# Reading a minibinder's interface with Hsp104, side chain by side chain

Our target was the Clp R domain of heat shock protein 104 (Hsp104) from Saccharomyces cerevisiae: QTQFTERALTILTLAQKLASDHQHPQLQPIHILAAFIETPEDGSVPYLQNLIEKGRYDYDLFKKVVNRNLVRIPQQQPAPAEITPSYALGKVLQDAAKIQKQQKDSFIAQDHILFALFNDSSIQQIFKEAQVDIEAIKQQALELRGN

Our starting design was a minibinder of 94 residues: NPDDDPAAALETDEEIEDQVNIVASIGQYRLKGLGFDEHVKMARTVVQWIARIPKKSARKEAVERIAATIPDPAQREAFLALYRQNEREAAARQ

The two are predicted to dock like this:
Amino acid sequence: QTQFTERALTILTLAQKLASDHQHPQLQPIHILAAFIETPEDGSVPYLQNLIEKGRYDYDLFKKVVNRNLVRIPQQQPAPAEITPSYALGKVLQDAAKIQKQQKDSFIAQDHILFALFNDSSIQQIFKEAQVDIEAIKQQALELRGN
Amino acid sequence: NPDDDPAAALETDEEIEDQVNIVASIGQYRLKGLGFDEHVKMARTVVQWIARIPKKSARKEAVERIAATIPDPAQREAFLALYRQNEREAAARQ
Repeated sequence: QTQFTERALTILTLAQKLASDHQHPQLQPIHILAAFIETPEDGSVPYLQNLIEKGRYDYDLFKKVVNRNLVRIPQQQPAPAEITPSYALGKVLQDAAKIQKQQKDSFIAQDHILFALFNDSSIQQIFKEAQVDIEAIKQQALELRGN
Repeated sequence: NPDDDPAAALETDEEIEDQVNIVASIGQYRLKGLGFDEHVKMARTVVQWIARIPKKSARKEAVERIAATIPDPAQREAFLALYRQNEREAAARQ
């Protein structure tokens, strides 16, 4: 029985693919964040893009900051045989489950994962570097949910 | 418990159960519909997800739940063999 929404599983799968494509040996929170900024195959506006632009932040700058941090991660040569989840990645997923339960939702969705990412210190630093206030994004997401 | 990672003492039973549920859900999803060679490659990754669960009984639960959803016996045994090998290697490193 799946515990995640289909969109959440797609994000996690994209995050894995990003780590593999960059030859990174560990799946880290930044890979999930990078998956959030990928344009879906149907061309719809990514959930996070919508929140950032509604907050009147510079989404193009945000993407550049994320990508800059992603390429700074040392690559493994030869390419890793498997990709292990980092401790921080595991903590993000556990936090997402806690948030899902606190909000009394049936499945772990992309918004729970995003809120869990905000608890990670490396993600906090990326948002600070990109000049995007996490609390403003949280408020936008909560207002959207309440509507 | 000498069979558990020391980290198991730092987590509640609910946190351990959440880890099992998360890993089993992801493993079941990622191992669906693969040819044998891709299955083995993905199974190596899924085994690493299982290995992060600090309690041995919880790792066993996760592997059993995932294996139960693999319909092809050869793929299922390959996954289980990789899990068993990883557990042996982890024990030797202690």

Let me walk you around the site. The binder's first helix ran from the target's Lys98 and Lys101, past Gln94, over the hydrophobic Leu93, Phe4, Leu9 and Leu12, to Gln16. Its second helix lay along the target loop from Glu82 to Pro85.

Every structure and outcome you will hear about was computed from predicted interfaces, and none was measured. Each mutant was made from the best design so far and compared with it, and all replacements were in the binder.

## 1. p.Trp49Tyr

We begin in the second helix, where tyrosine replaced Trp49, which had nestled among the target's Leu27, Pro85, Leu89 and Leu93. The predicted outcome for engagement of the target was essentially no change. Tyrosine kept only the proline contact, suggesting that reaching the leucines was dispensable. The starting design stayed.

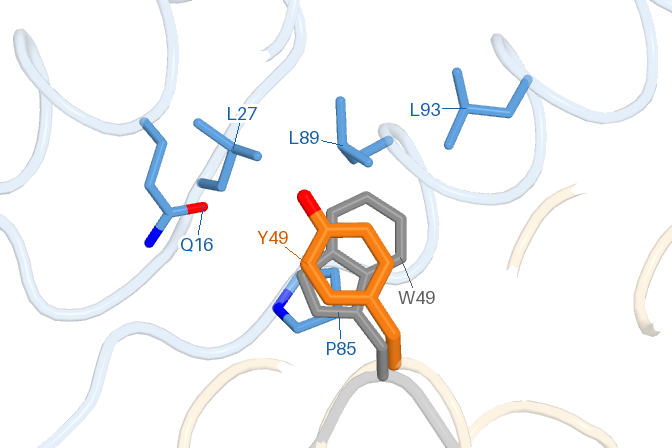
Here is p.Trp49Tyr, with the old side chain gray, the new one orange, and target Leu27, Pro85, Leu89 and Leu93 blue. The close-ups each come from a single predicted structure, whose polar contacts are dashed; the discussion ignores those that don't recur across predictions.

## 2. p.Gln19Tyr + p.Arg30Met

In the first helix, Gln19 had rested against target Gln94, while Arg30 hydrogen-bonded to target Gln16 and the Leu12 backbone. Under p.Gln19Tyr + p.Arg30Met, predicted affinity held steady, and the pair was set aside. Tyrosine touched target Gly90 and Gln94, and methionine lay against Gln16 without arginine's hydrogen bonds. Gains and losses may have balanced.

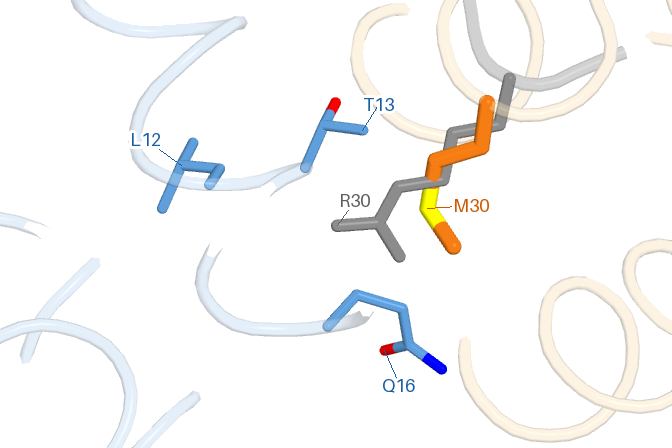
The replacement p.Arg30Met is shown beside target Leu12, Thr13 and Gln16.

## 3. p.Tyr29Arg

Tyr29, also in the first helix, had leaned on target Leu9. For the binder carrying p.Tyr29Arg, modelled association was on par with the starting design, which remained in place. Arginine kept that contact, adding a salt bridge to target Glu6 and a hydrogen bond to Thr10. Next door, binder Arg30 traded its hydrogen bonds for contact with target Thr13, perhaps offsetting the gain.

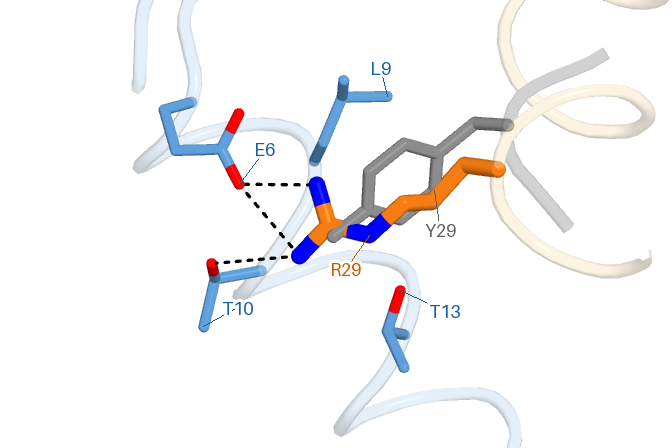
Target Glu6, Leu9, Thr10 and Thr13 surround p.Tyr29Arg.

## 4. p.Ile22Leu + p.Ser25Gln

Midway along that helix, Ile22 had touched target Phe4 and Leu93, while Ser25 met Phe4 and hydrogen-bonded to the target's Gln3 backbone. After both replacements, the binder was predicted to hold on about as tightly as before. Leucine contacted target Thr2, Phe4 and Ile108, and glutamine bonded to the Phe4 backbone and reached Leu9. Apparently one arrangement served as well as the other, and neither replacement was kept.

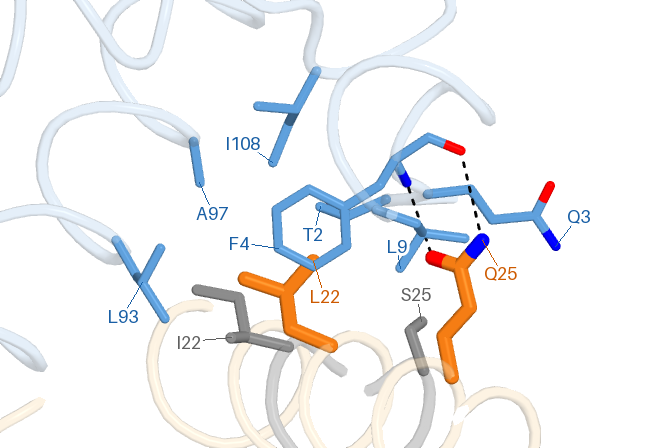
Both p.Ile22Leu and p.Ser25Gln appear with target Thr2, Gln3, Phe4, Leu9, Leu93 and Ile108.

## 5. p.Asn21Asp

Asn21, in the first helix, had only grazed target Gln3. With aspartate there, the computed outcome for engagement was no real change, so asparagine stayed. Aspartate did hydrogen-bond to Gln3, but such a bond may barely repay the cost of taking a charged group away from water.

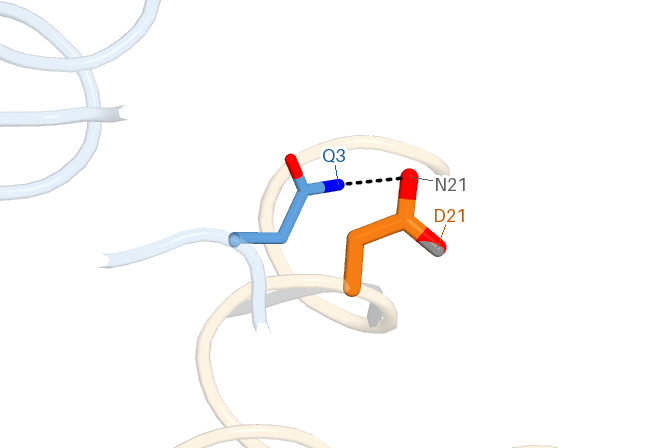
This view places p.Asn21Asp beside target Gln3.

## 6. p.Gln19Tyr

Now consider tyrosine alone in place of Gln19, the binder's neighbor to target Gln94. Under this replacement, predicted affinity went down sharply, and the mutant was dropped. The ring merely brushed target Pro85 and Gln94, and binder Ser25, Ile26 and Arg52 all lost contacts. Its bulk may have shifted the binder, yet the same tyrosine was tolerated alongside p.Arg30Met. The contacts don't explain that dependence on context.

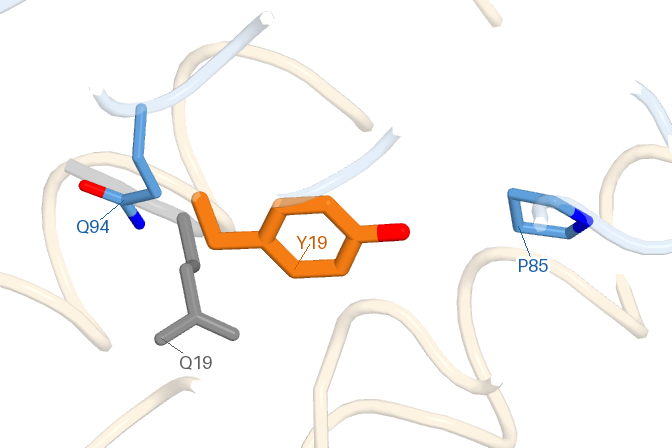
Target Pro85 and Gln94 are drawn with p.Gln19Tyr.

## 7. p.Gln19Met + p.Arg30Met + p.Gln48Arg

This mutant altered both helices. Binder Gln19 had touched target Gln94, Arg30 had bonded to target Leu12 and Gln16, and Gln48 had lain against target Glu82 and Thr84. For the binder carrying all three replacements, predicted association was slightly favored, making it the best design so far.

The methionines kept contact with Gln94 and Gln16 respectively, and arginine added a salt bridge to Glu82. That charge pairing may have helped, but we cannot divide the credit.

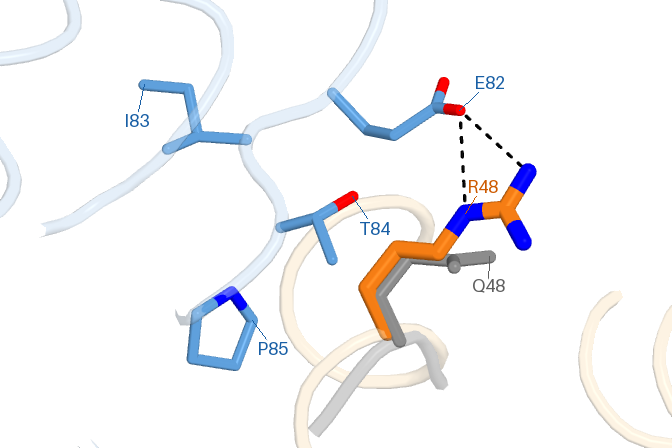
The replacement p.Gln48Arg is shown with target Glu82, Ile83, Thr84 and Pro85.

## 8. p.Trp49Gln

On that new background, glutamine replaced Trp49, which had sat against the target's Pro85 and nearby leucines. Afterward, the binder was predicted to hold on far more loosely, so tryptophan stayed. No reliable bound arrangement emerged, leaving no new contacts to describe. A polar amide was probably a poor partner for this hydrophobic patch.

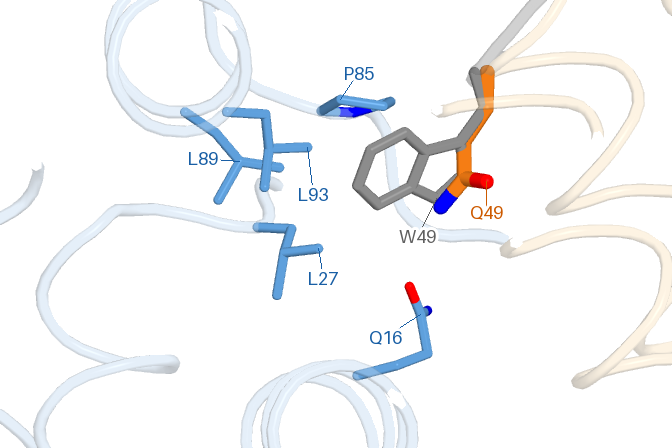
Here p.Trp49Gln appears with target Gln16, Leu27, Pro85, Leu89 and Leu93.

## 9. p.Met19His

Back in the first helix, histidine replaced Met19, which had rested on target Gln94. The predicted outcome for engagement was no appreciable change, and methionine remained. Histidine only skimmed Gln94, while the binder's amino-terminal residues met target Ser86 and Tyr87. Close contact here may have mattered little, or those additions may have compensated.

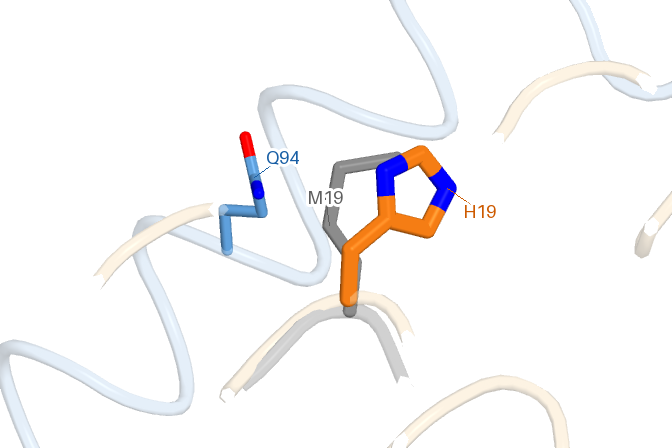
Target Gln94 is shown beside p.Met19His.

## 10. p.Arg44Lys

Arg44, in the second helix, had made only glancing contact with target Ala81 and Glu82. Under p.Arg44Lys, modelled affinity held steady, and the replacement was not kept. Lysine grazed the same residues with the same positive charge, which probably explains the indifference.

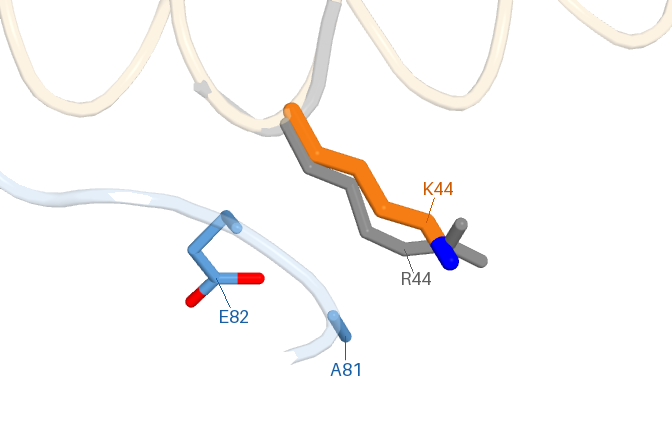
This close-up shows p.Arg44Lys near target Ala81 and Glu82.

## 11. p.Arg48Phe + p.Arg52Met

Further along, binder Arg48 had touched target Thr84 and formed a salt bridge with Glu82, while binder Arg52 lay against target Pro85 and Tyr87. With both replaced, predicted association was disfavored relative to the best design so far, and the pair was dropped.

Phenylalanine kept its neighbors without the salt bridge, methionine kept only Pro85, and binder Thr45 lost its hydrogen bond to the target's Ile83 backbone. This stretch of the target may prefer polar partners, though neither replacement was tried alone.

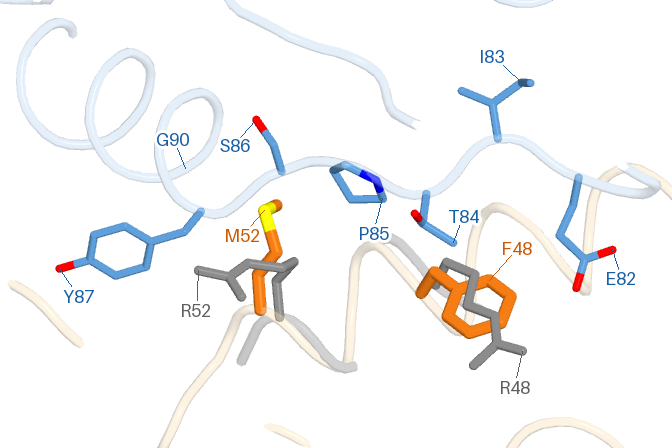
The pair p.Arg48Phe + p.Arg52Met is drawn with target Glu82 through Tyr87.

## 12. p.Met30Trp

Binder Met30 had touched just Gln16 on the target. After p.Met30Trp, the binder was predicted to hold on more tightly, and this became the best design so far. Tryptophan lay against both Thr13 and Gln16 of the target and hydrogen-bonded to Thr13.

Here we can credit a single replacement. The likely reason is that the indole offered the target helix a broad, rigid face together with a hydrogen-bond donor, a combination neither methionine nor arginine provided.

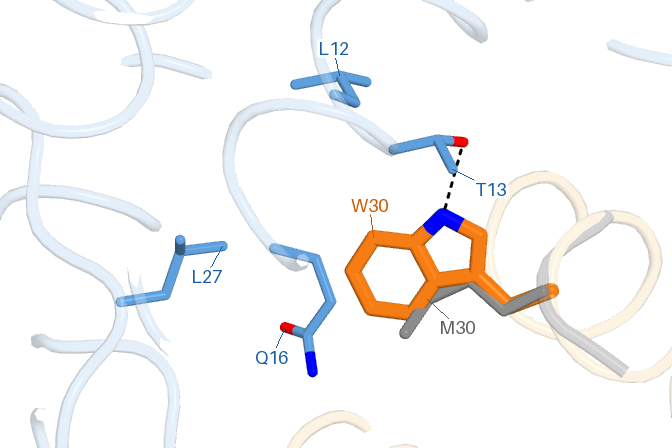
Target Leu12, Thr13, Gln16 and Leu27 frame p.Met30Trp.

## 13. p.Tyr29Arg + p.Gln48 restored by p.Arg48Gln

In that design, binder Tyr29 touched target Leu9, and binder Arg48 lay against target Glu82 and Thr84. The predicted outcome of p.Tyr29Arg + p.Arg48Gln for engagement was a slight improvement, and both were carried forward.

Arginine again reached target Glu6 and Thr10 while keeping Leu9, glutamine preserved the loop contacts, and binder Trp30 now also met target Leu12. Recall that p.Tyr29Arg alone had been neutral. It may suit a neighboring tryptophan better than a neighboring arginine, but this pair did not isolate that effect.

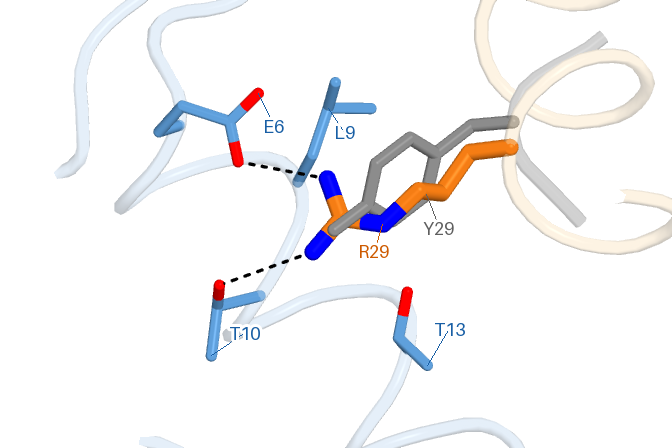
Here p.Tyr29Arg is seen with target Glu6, Leu9, Thr10 and Thr13.

## 14. p.Asn21Ser

By now, binder Asn21 rested against target Gln3. Under p.Asn21Ser, computed affinity stayed level, and asparagine was retained. Serine touched Gln3 too. Together with the aspartate result, this suggests that various small polar side chains fit here.

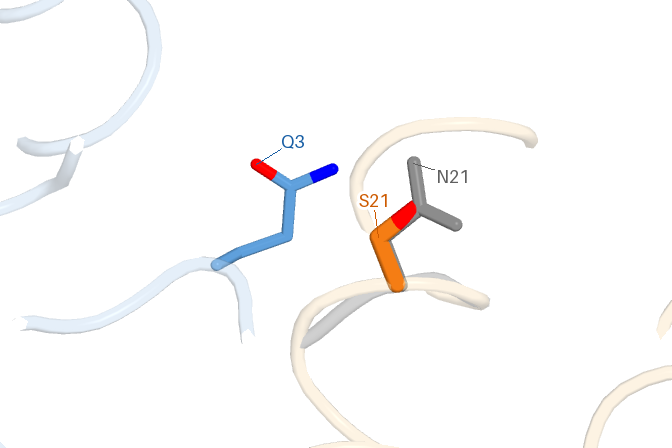
The replacement p.Asn21Ser appears next to target Gln3.

## 15. p.Ala7Val

Ala7 sat in a binder loop, with no lasting contact to the target. For the binder carrying p.Ala7Val, predicted association was on par with the best design so far, so alanine stayed. Valine found no steady partner either, presumably lying too far away to matter.

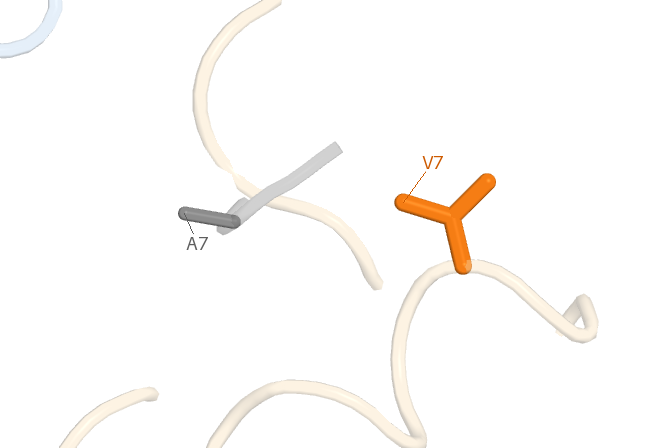
For p.Ala7Val, the old binder is laid onto the new pose, with no target residue close enough to draw.

## 16. p.Gln28Ala + p.Gln85Arg

Gln28, in the binder's first helix, had brushed target Gln1, while Gln85, in its fourth, had no stable target contact. After both replacements, the binder was expected to hold on about as tightly, and neither was adopted. Neither new side chain engaged the target steadily, which probably explains the result, although binder Arg29 and Trp30 shed some contacts.

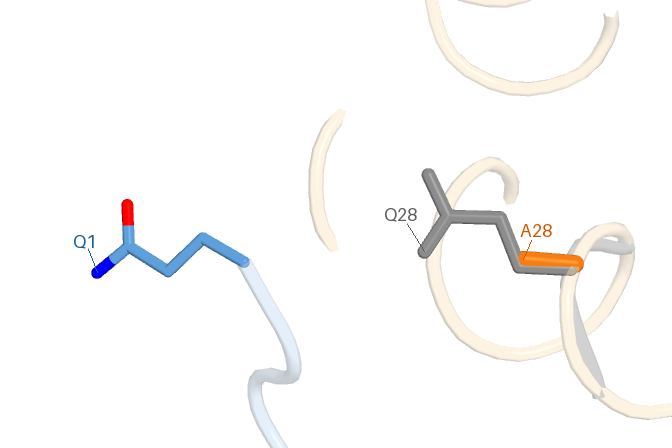
Target Gln1 is drawn with p.Gln28Ala.

## 17. p.Trp49Met

We return to binder Trp49, still among target Leu27, Pro85, Leu89 and Leu93. With methionine there, the modelled outcome for engagement was essentially no change, and tryptophan stayed. Like tyrosine, methionine kept only Pro85. Compare it with glutamine, which is similar in size but fared far worse: hydrophobic character seems to have mattered more than filling the whole patch.

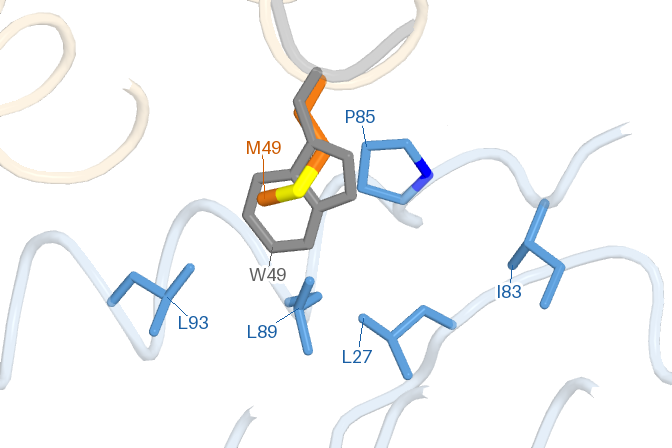
This view shows p.Trp49Met with target Leu27, Ile83, Pro85, Leu89 and Leu93.

## 18. p.Ala7Glu + p.Arg29Tyr + p.Thr45Val

Binder Ala7 had lacked a steady partner, Arg29 had engaged target Glu6, Leu9 and Thr10, and Thr45, in the second helix, had hydrogen-bonded to the target's Ile83 backbone. Under the three replacements, predicted affinity went down, and none was kept.

Glutamate scarcely reached target Tyr87, tyrosine retained only Leu9, and valine, having no hydroxyl, gave up the backbone bond. Lost polar contacts are a plausible cause, but we cannot blame any one replacement.

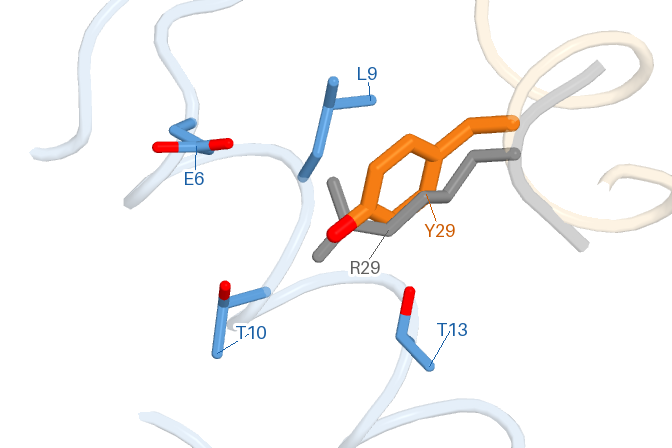
The replacement p.Arg29Tyr is shown against target Glu6, Leu9, Thr10 and Thr13.

## 19. p.Ile22Trp

Binder Ile22 had nestled against target Phe4 and Leu93. For the binder carrying p.Ile22Trp, computed association was on par with the best design so far, and isoleucine remained. Tryptophan kept both contacts and hydrogen-bonded to target Gln94, but binder Glu15 lost its backbone bond to that residue and Met19 lost touch with it. The exchange apparently came out even.

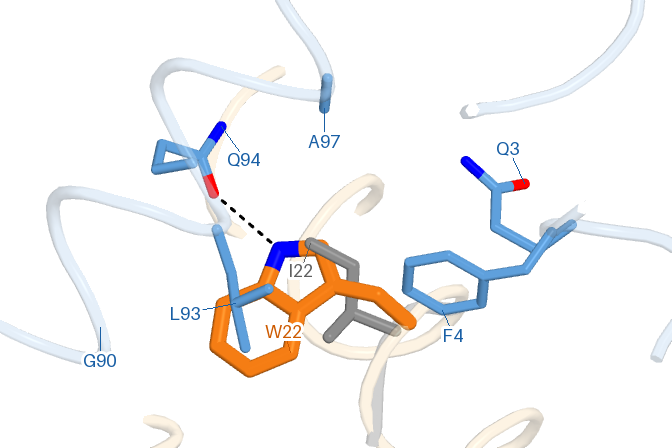
Target Phe4, Leu93 and Gln94 are among the residues around p.Ile22Trp.

## The best design overall

The best design was mutant 13, which differed from the start by p.Gln19Met + p.Tyr29Arg + p.Arg30Trp. Its interface was modelled with confidence, and its predicted engagement of the target was far better than the starting design's.

Here is its sequence: NPDDDPAAALETDEEIEDMVNIVASIGQRWLKGLGFDEHVKMARTVVQWIARIPKKSARKEAVERIAATIPDPAQREAFLALYRQNEREAAARQ

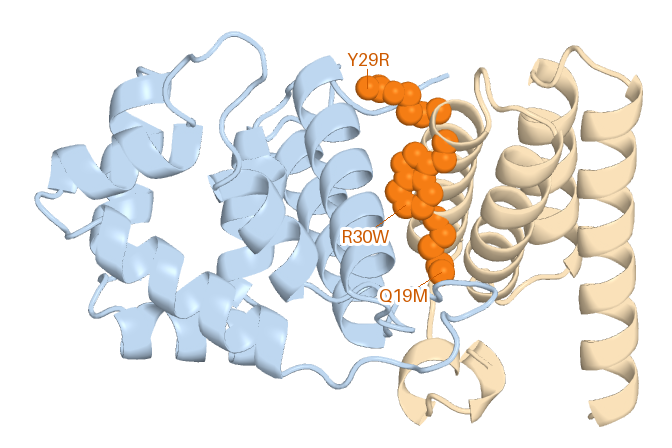
The whole final complex shows the target in pale blue, the binder in pale orange, and side chains that differ from the start as orange spheres.

## What this target wants from a binder

So what should you take home? The predictions favored a hydrophobic center, with binder Ile22 and Ile26 against target Phe4, Leu93 and Leu12, and a largely nonpolar side chain at binder position 49 against target Pro85. Tryptophan, tyrosine and methionine all served there. The clearest single gain was tryptophan at binder position 30, against target Thr13 and Gln16.

Around that center, the favored design was polar. Binder Arg29 paired with target Glu6, although its individual benefit remained uncertain, and binder Ser25 bonded to the target's Gln3 backbone. Binder Thr45, Gln48 and Arg52 followed the target from Glu82 to Tyr87. The binder's acidic Glu14, Glu15 and Asp18 met target Lys98 and Lys101, though no mutant tested them.

The predictions argued against glutamine at binder position 49, against tyrosine at 19 on its own, and, less specifically, against stripping polar groups from positions 29, 45, 48 and 52. The replacements tried at binder positions 21, 28, 44 and 85, like valine at 7, made little predicted difference.